# Fitting a helical minibinder to ribosomal protein uL23

How can a small protein cover exposed hydrophobic side chains while also satisfying the charges and backbone groups among them? That is the problem at this site on large ribosomal subunit protein uL23 from Planctomycetota, where leucines and phenylalanines lie alongside arginines and an acidic chain end.

Target sequence: MLEPHYILRRPLLTEKSTQAMESANMYTFEVDRRASKRDIKAAVEKAFGVTVEKVNTQNRKGGSRRFRYGTVEAGEWKRATVRIAEGQKIDLF

Starting 65-residue minibinder: HFSEEELLERRMIRRFANRRWRLYREYLRLAEEARRNGDDESYETYIARANMARILYDYYQELLQ

Co-folded model of the target and the binder:
């Protein structure tokens, strides 16, 4: 029953981020707000078997989800954009 | 309420989700085998891959709601 807490929480697949994948080999993720750039680099490299050349981060704030017989707490989160070594790709599909 | 185009898109997303679920299960199987063999390095790699597959599965399932 031990599931580790992830640094990488989910991909962000928008029109803009999808274009960055194709044009610049850059991938965007929601990550734990406490994760350092070093942590993010290591997590991506281990999860996908790639080499990360650059990590950019931006702190974000989330909003509460609407109530519907339950509550989902909003949290702070960090957006990370990573550039992968030339010739490598991450398969998100 | 869904158009034919929207129905095709939802089928594609469901195929993405199904693929990730199969990868998740397979990586968990490989992790257990590595654990039994005392191969800690492979175990950690397979767990990381299983966890990422599960994250992608959850993402696609959310899109289908």
């Amino acid at each position: 029953m031990l599931e580790p807490h992830y640094i990488l929480r989910r991909p962000l697949l928008t029109e803009k981020s999808t274009q960055a994948m194709e044009s610049a080999n850059m991938y965007t993720f929601e990550v734990d707000r406490r994760a350092s750039k070093r942590d993010i680099k290591a997590a991506v490299e281990k999860a996908f078997g790639v080499t990360v050349e650059k990590v950019n981060t931006q702190n974000r704030k989330g909003g509460s989800r609407r109530f519907r017989y339950g509550t989902v707490e909003a949290g702070e989160w960090k957006r990370a954009t990573v550039r992968i070594a030339e010739g490598q790709k991450i398969d998100l599909f | 309420h869904f158009s034919e185009e929207e129905l095709l898109e939802r089928r594609m997303i469901r195929r993405f989700a199904n693929r990730r679920w199969r990868l998740y299960r397979e990586y968990l199987r490989l992790a257990e085998e590595a654990r039994r063999n005392g191969d800690d390095e492979s175990y950690e790699t397979y767990i990381a891959r299983a966890n990422m597959a599960r994250i992608l599965y959850d993402y696609y399932q959310e899109l289908l709601q």

All structures and binding effects here are computed, not measured. Each round makes substitutions in the best binder so far, called the parent sequence.

## The two helices and their margins

What does L8R do in the binder's first helix? The predicted effect is neutral, and leucine stays. Neither side chain keeps a steady contact with the target, which probably explains the indifference.

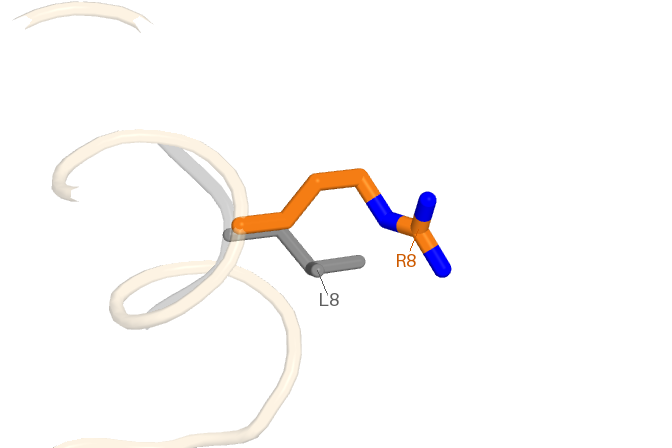
Binder substitution L8R is shown with the old side chain gray and the new one orange; target residues, blue in close-ups, are too distant to appear here. These views use one predicted model apiece and draw its polar contacts as dashes; the text follows the consensus of the predictions, so the two can differ.

How does R49Y fare in the second helix? It ranks worse and is dropped. Arginine only grazes target A47, yet with tyrosine the binder cannot be placed reliably. So faint a contact does not explain the loss.

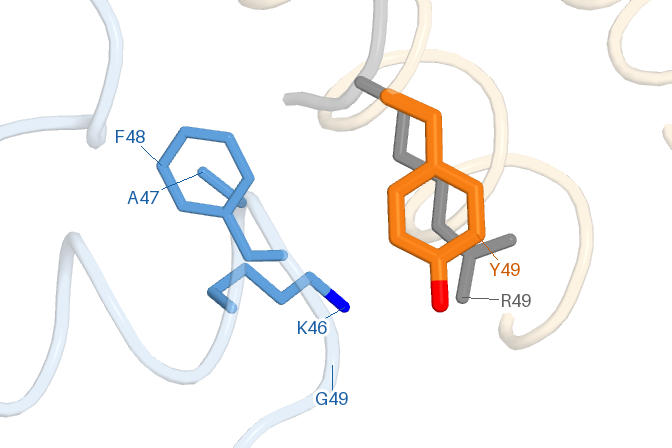
R49Y is shown beside target K46, A47, F48 and G49.

What about M52I? The variant is a poorer predicted binder, so methionine stays. It rests against target L8, A47 and F48, whereas isoleucine leaves the binding arrangement uncertain. Both are hydrophobic, so shape may be the issue: isoleucine branches close to the backbone, which can be awkward in a tightly packed helix.

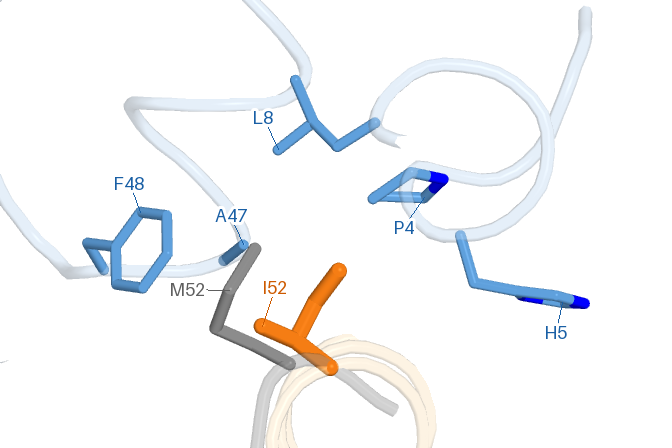
M52I is shown with target P4, H5, L8, A47 and F48.

What follows from R20K? The predicted effect is positive, and this becomes the parent sequence. Arginine forms a salt bridge with target D91 and hydrogen bonds to the backbone of target D91 and F93. Lysine keeps both D91 interactions, loses the F93 bond and lies against target L92 and F93, while binder I55 gains contact with target H5. The slimmer side chain may fit the target's tail better while still supplying a positive charge.

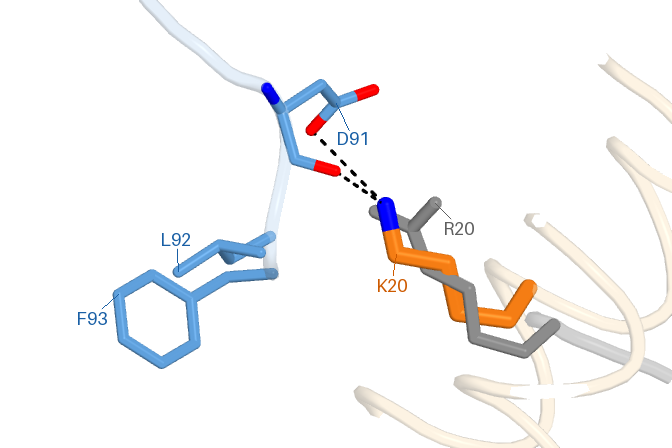
R20K is shown with target D91, L92 and F93.

Does T45Y make a difference? It ranks far worse and is discarded. Threonine merely brushes target K46, and the tyrosine variant has no dependable placement. The ring may be too bulky, but the contacts do not establish a cause.

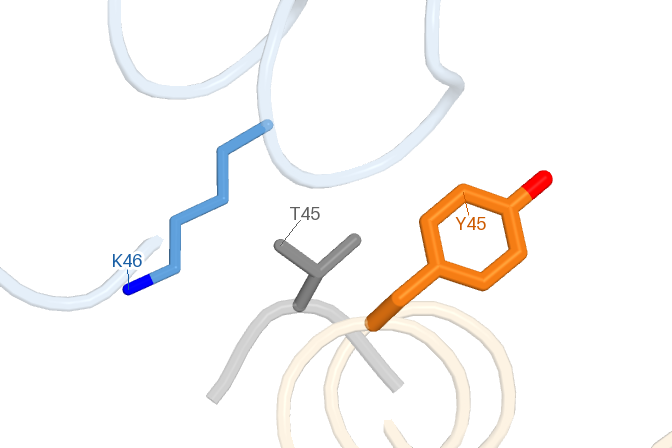
T45Y is shown near target K46.

## The hydrophobic face and the target's tail

What happens with Y60W? The variant is expected to be a much stronger binder and becomes the parent sequence. Tryptophan preserves tyrosine's hydrogen bond to the backbone of target L92 and adds packing against target L13 and F93. Binder K20 gains a bond to the target F93 backbone, although binder R19 loses its packing on that residue and binder E62 its salt bridge with target R10. The larger ring plausibly buries more hydrophobic surface while remaining a hydrogen bond donor.

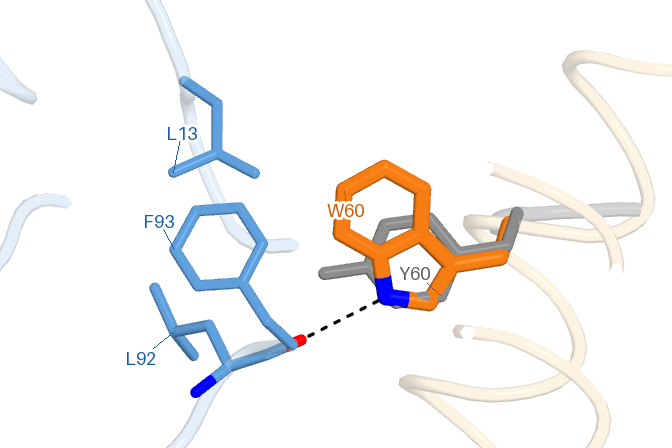
Y60W is shown with target L13, L92 and F93.

How do R19V, T45E and L56F act together? They are predicted to destabilize the complex greatly, and none is kept. In the parent sequence, R19 pairs with target D91 and bonds to the target F93 backbone, T45 skims target K46, and L56 sits against target P11 and L92. The variant has no trustworthy bound structure. Lost charge pairing or crowding by phenylalanine could contribute, but the effects cannot be separated.

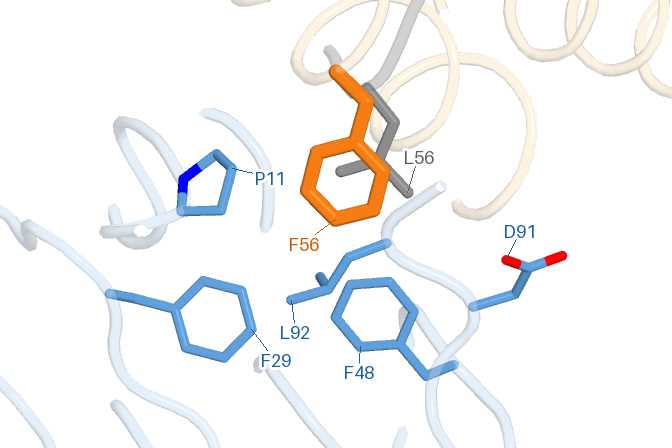
L56F is shown among target P11, F29, F48, D91 and L92.

Where does I55M rank? It comes out about level, so the parent sequence is unchanged. Isoleucine contacts target H5, while methionine reaches target R9, R10 and P11, and binder M52 picks up target P4 and H5. Wider contact alone brings no evident predicted gain.

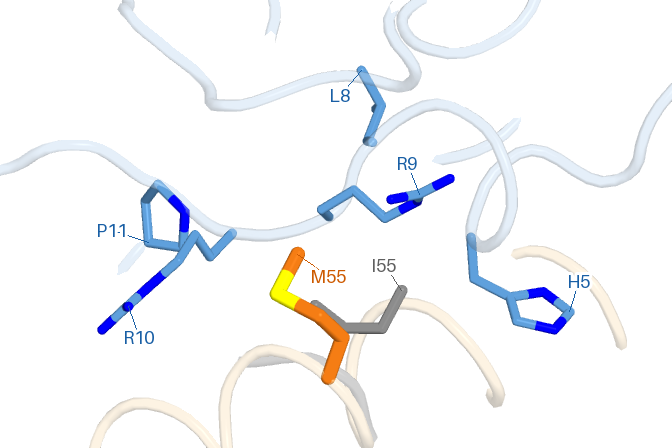
I55M is shown with target H5, L8, R9, R10 and P11.

And F16I? Predicted binding is essentially unchanged, and phenylalanine stays. Either side chain lies against target F93, suggesting that this contact needs no aromatic ring. Binder R19 loses its salt bridge with target D91 at no clear net cost.

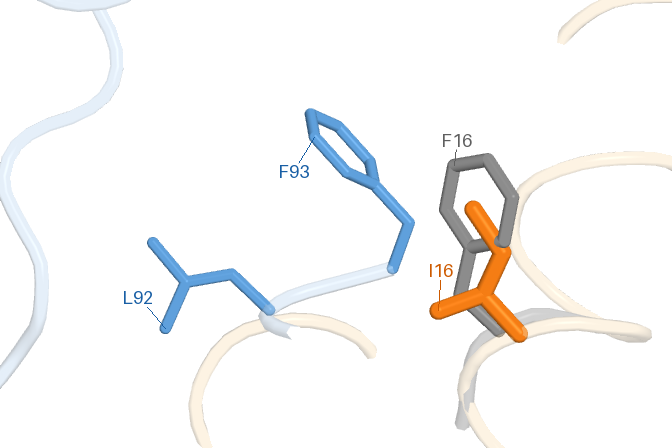
F16I is shown beside target L92 and F93.

What is the effect of L56R? The predicted effect is strongly negative, and leucine is retained. It nestles against target P11 and L92, whereas arginine yields no reliable complex. Burying a charge among these nonpolar groups is probably costly.

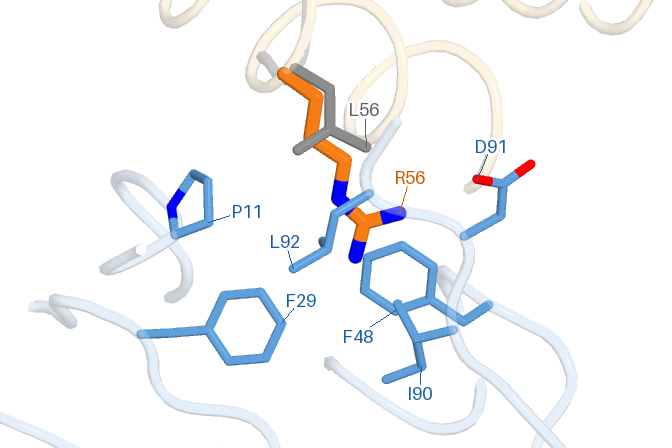
L56R is overlaid on the earlier design's pose, near target P11, F29, F48 and L92.

How does K20M compare? It is a far poorer predicted binder and is set aside. Methionine has similar reach but cannot reproduce lysine's salt bridge with target D91 or its bonds to the backbone of target D91 and F93. The binder's position becomes uncertain, suggesting that packing alone is insufficient here.

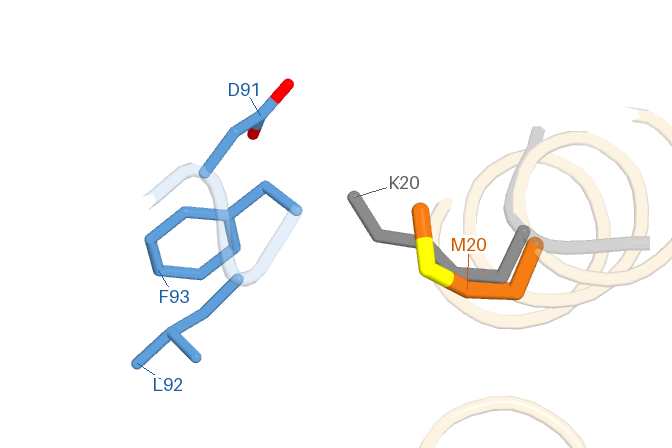
K20M is overlaid on the earlier design's pose, beside target D91, L92 and F93.

What comes of combining F16L, R19M and M52Q? The trio ranks far worse and is dropped. It alters a contact with target F93, removes a positive partner for target D91 and puts a polar amide where methionine meets target L8, A47 and F48. No convincing complex emerges, and no single substitution can be blamed.

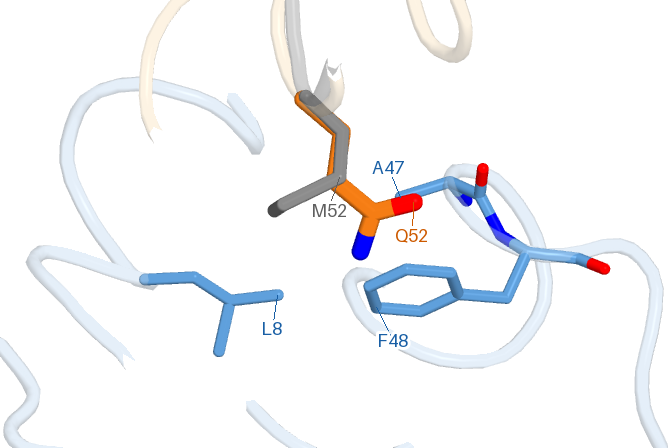
M52Q is overlaid on the earlier design's pose, with target L8, A47 and F48.

## Across the site, from strands to tail

What do E44D, M52A and I55M do as a set? They are predicted to stabilize the complex, and all three enter the parent sequence. Binder position 44 barely reaches target K46 with either acid. Alanine keeps contact with target F48 but gives up target L8 and A47, while position 55 shifts from target H5 to target R9, R10 and F29. Since I55M alone is neutral, a smaller neighbour may help methionine settle, though this round does not isolate that effect.

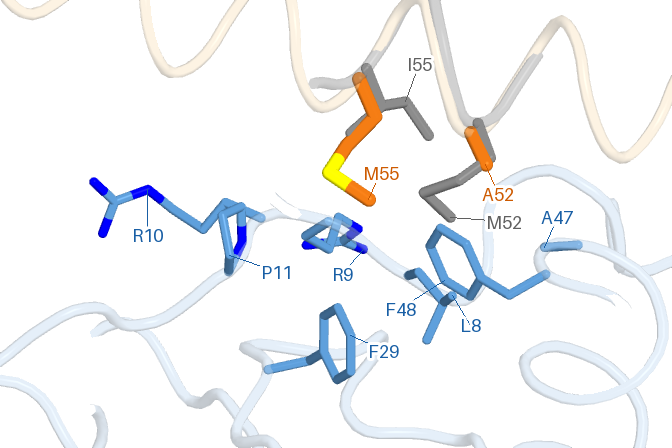
I55M and M52A are shown with target L8, R9, R10, P11, F29, A47 and F48.

How does the binder respond to F16R, M55V and W60F? It is expected to bind more weakly, so the parent sequence stands. Arginine still meets target F93, but valine only skims target L8 through P11. Phenylalanine at 60 retains target F93 while losing target L13 and the bond to the target L92 backbone, and binder K20 loses its bond to target F93. Reduced contact at 55 and 60 is a plausible cause.

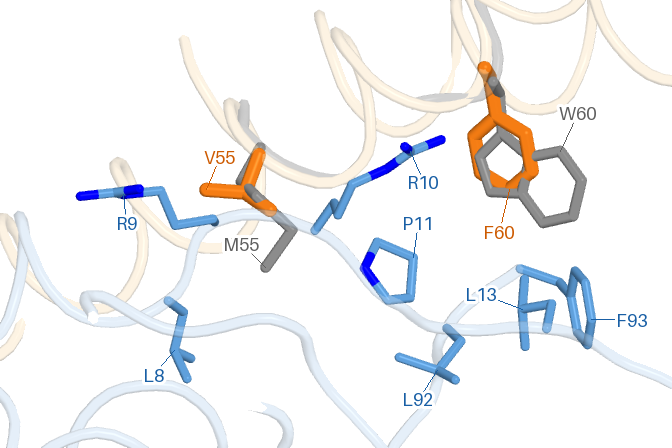
M55V and W60F are shown with target L8 through P11, L13, L92 and F93.

What about F16L, D44W and W60V? Their predicted effect is sharply negative, and none carries forward. Leucine maintains contact with target F93, and tryptophan at 44 only grazes target E3 and K46. Valine at 60 has no lasting target contact, and binder K20 loses its salt bridge with target D91. Those losses probably outweigh new contacts of binder M55 with target P11 and binder E62 with target R10.

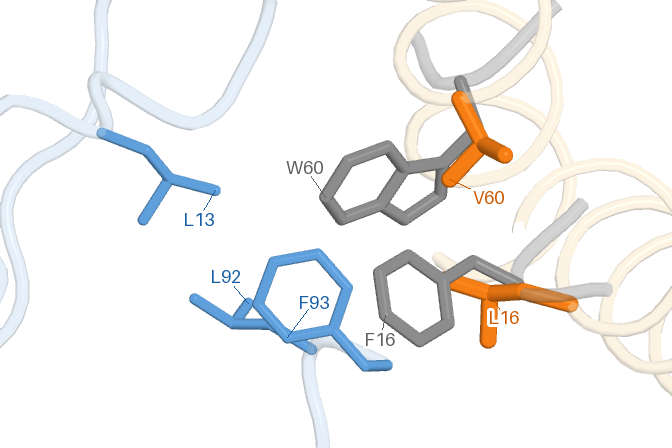
W60V and F16L are shown with target L13, L92 and F93.

Where do F16M, A52E and Y59E leave the design? It ranks far worse, and the set is rejected. In the parent sequence these positions touch target F93, target F48, and target R10, P11 and L13, respectively. The variant cannot be positioned with confidence. Two carboxylates facing largely nonpolar surface may be unfavorable, though neither is tested alone.

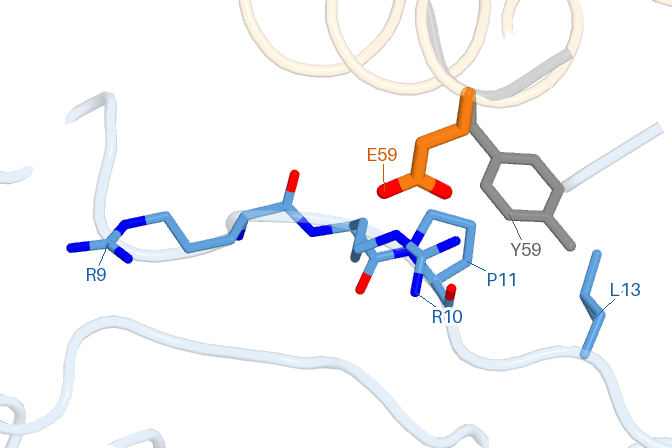
Y59E is overlaid on the earlier design's pose, near target R9, R10, P11 and L13.

What does K20D change? It is predicted to destabilize the complex severely, so lysine remains. Aspartate loses the interactions with target D91 and F93 and scarcely reaches target L92. Binder W60 also loses its bond to the target backbone, although binder R19 gains packing on target F93. As with K20M, the missing positive donor probably matters, perhaps compounded by repulsion from target D91.

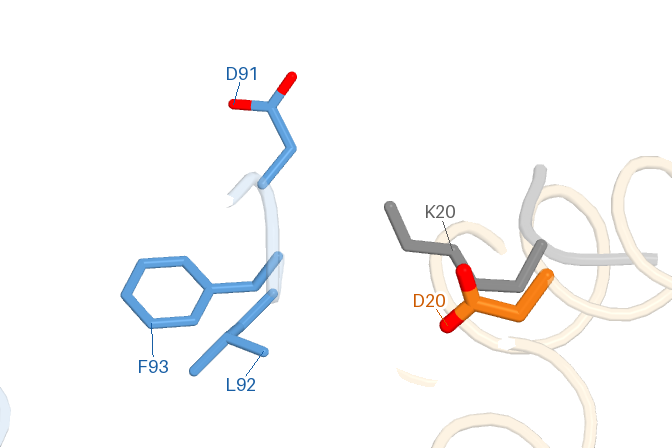
K20D is shown with target D91, L92 and F93.

How do F16I, A53Q and Y59F fare? They rank about the same as the parent sequence and are not adopted. Isoleucine still meets target F93, and position 53 has no steady target contact either way. Phenylalanine keeps target P11 and L13 but loses target R10, while binder A52 gains target A47. The tyrosine hydroxyl appears dispensable in this combination.

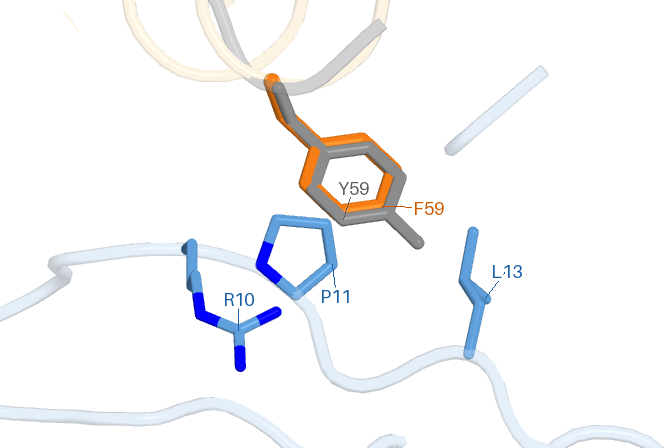
Y59F is shown with target R10, P11 and L13.

## The whole interface

The best design carries R20K, E44D, M52A, I55M and Y60W. It ranks far better than the start, and its interface is predicted with confidence.

Final sequence: HFSEEELLERRMIRRFANRKWRLYREYLRLAEEARRNGDDESYDTYIARANAARMLYDYWQELLQ

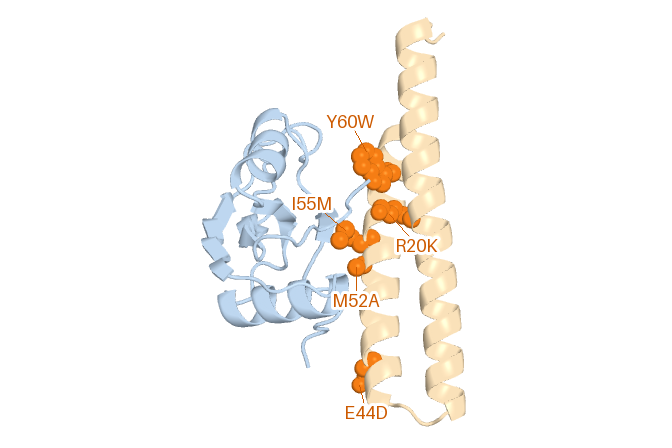
The final complex is shown with the target pale blue, the binder pale orange and side chains that differ from the start as orange spheres.

What does this target want from a binder? At its tail, the predictions favor lysine at binder position 20 to engage target D91, and tryptophan at 60 to cover target L13 and F93 while bonding to the target L92 backbone. Single substitutions support both choices. Binder R19 adds polar contacts, and position 16 accepts phenylalanine or isoleucine.

Along the binder's second helix, the predictions favor leucine at 56 and, on evidence from combined substitutions, an aromatic ring at 59 and alanine at 52 alongside methionine at 55. They disfavor methionine or aspartate at 20, arginine at 56, isoleucine at 52 and tyrosine at 45 or 49. Combinations that shrink residue 60 or put polar side chains at 52 also give poorer predicted binders.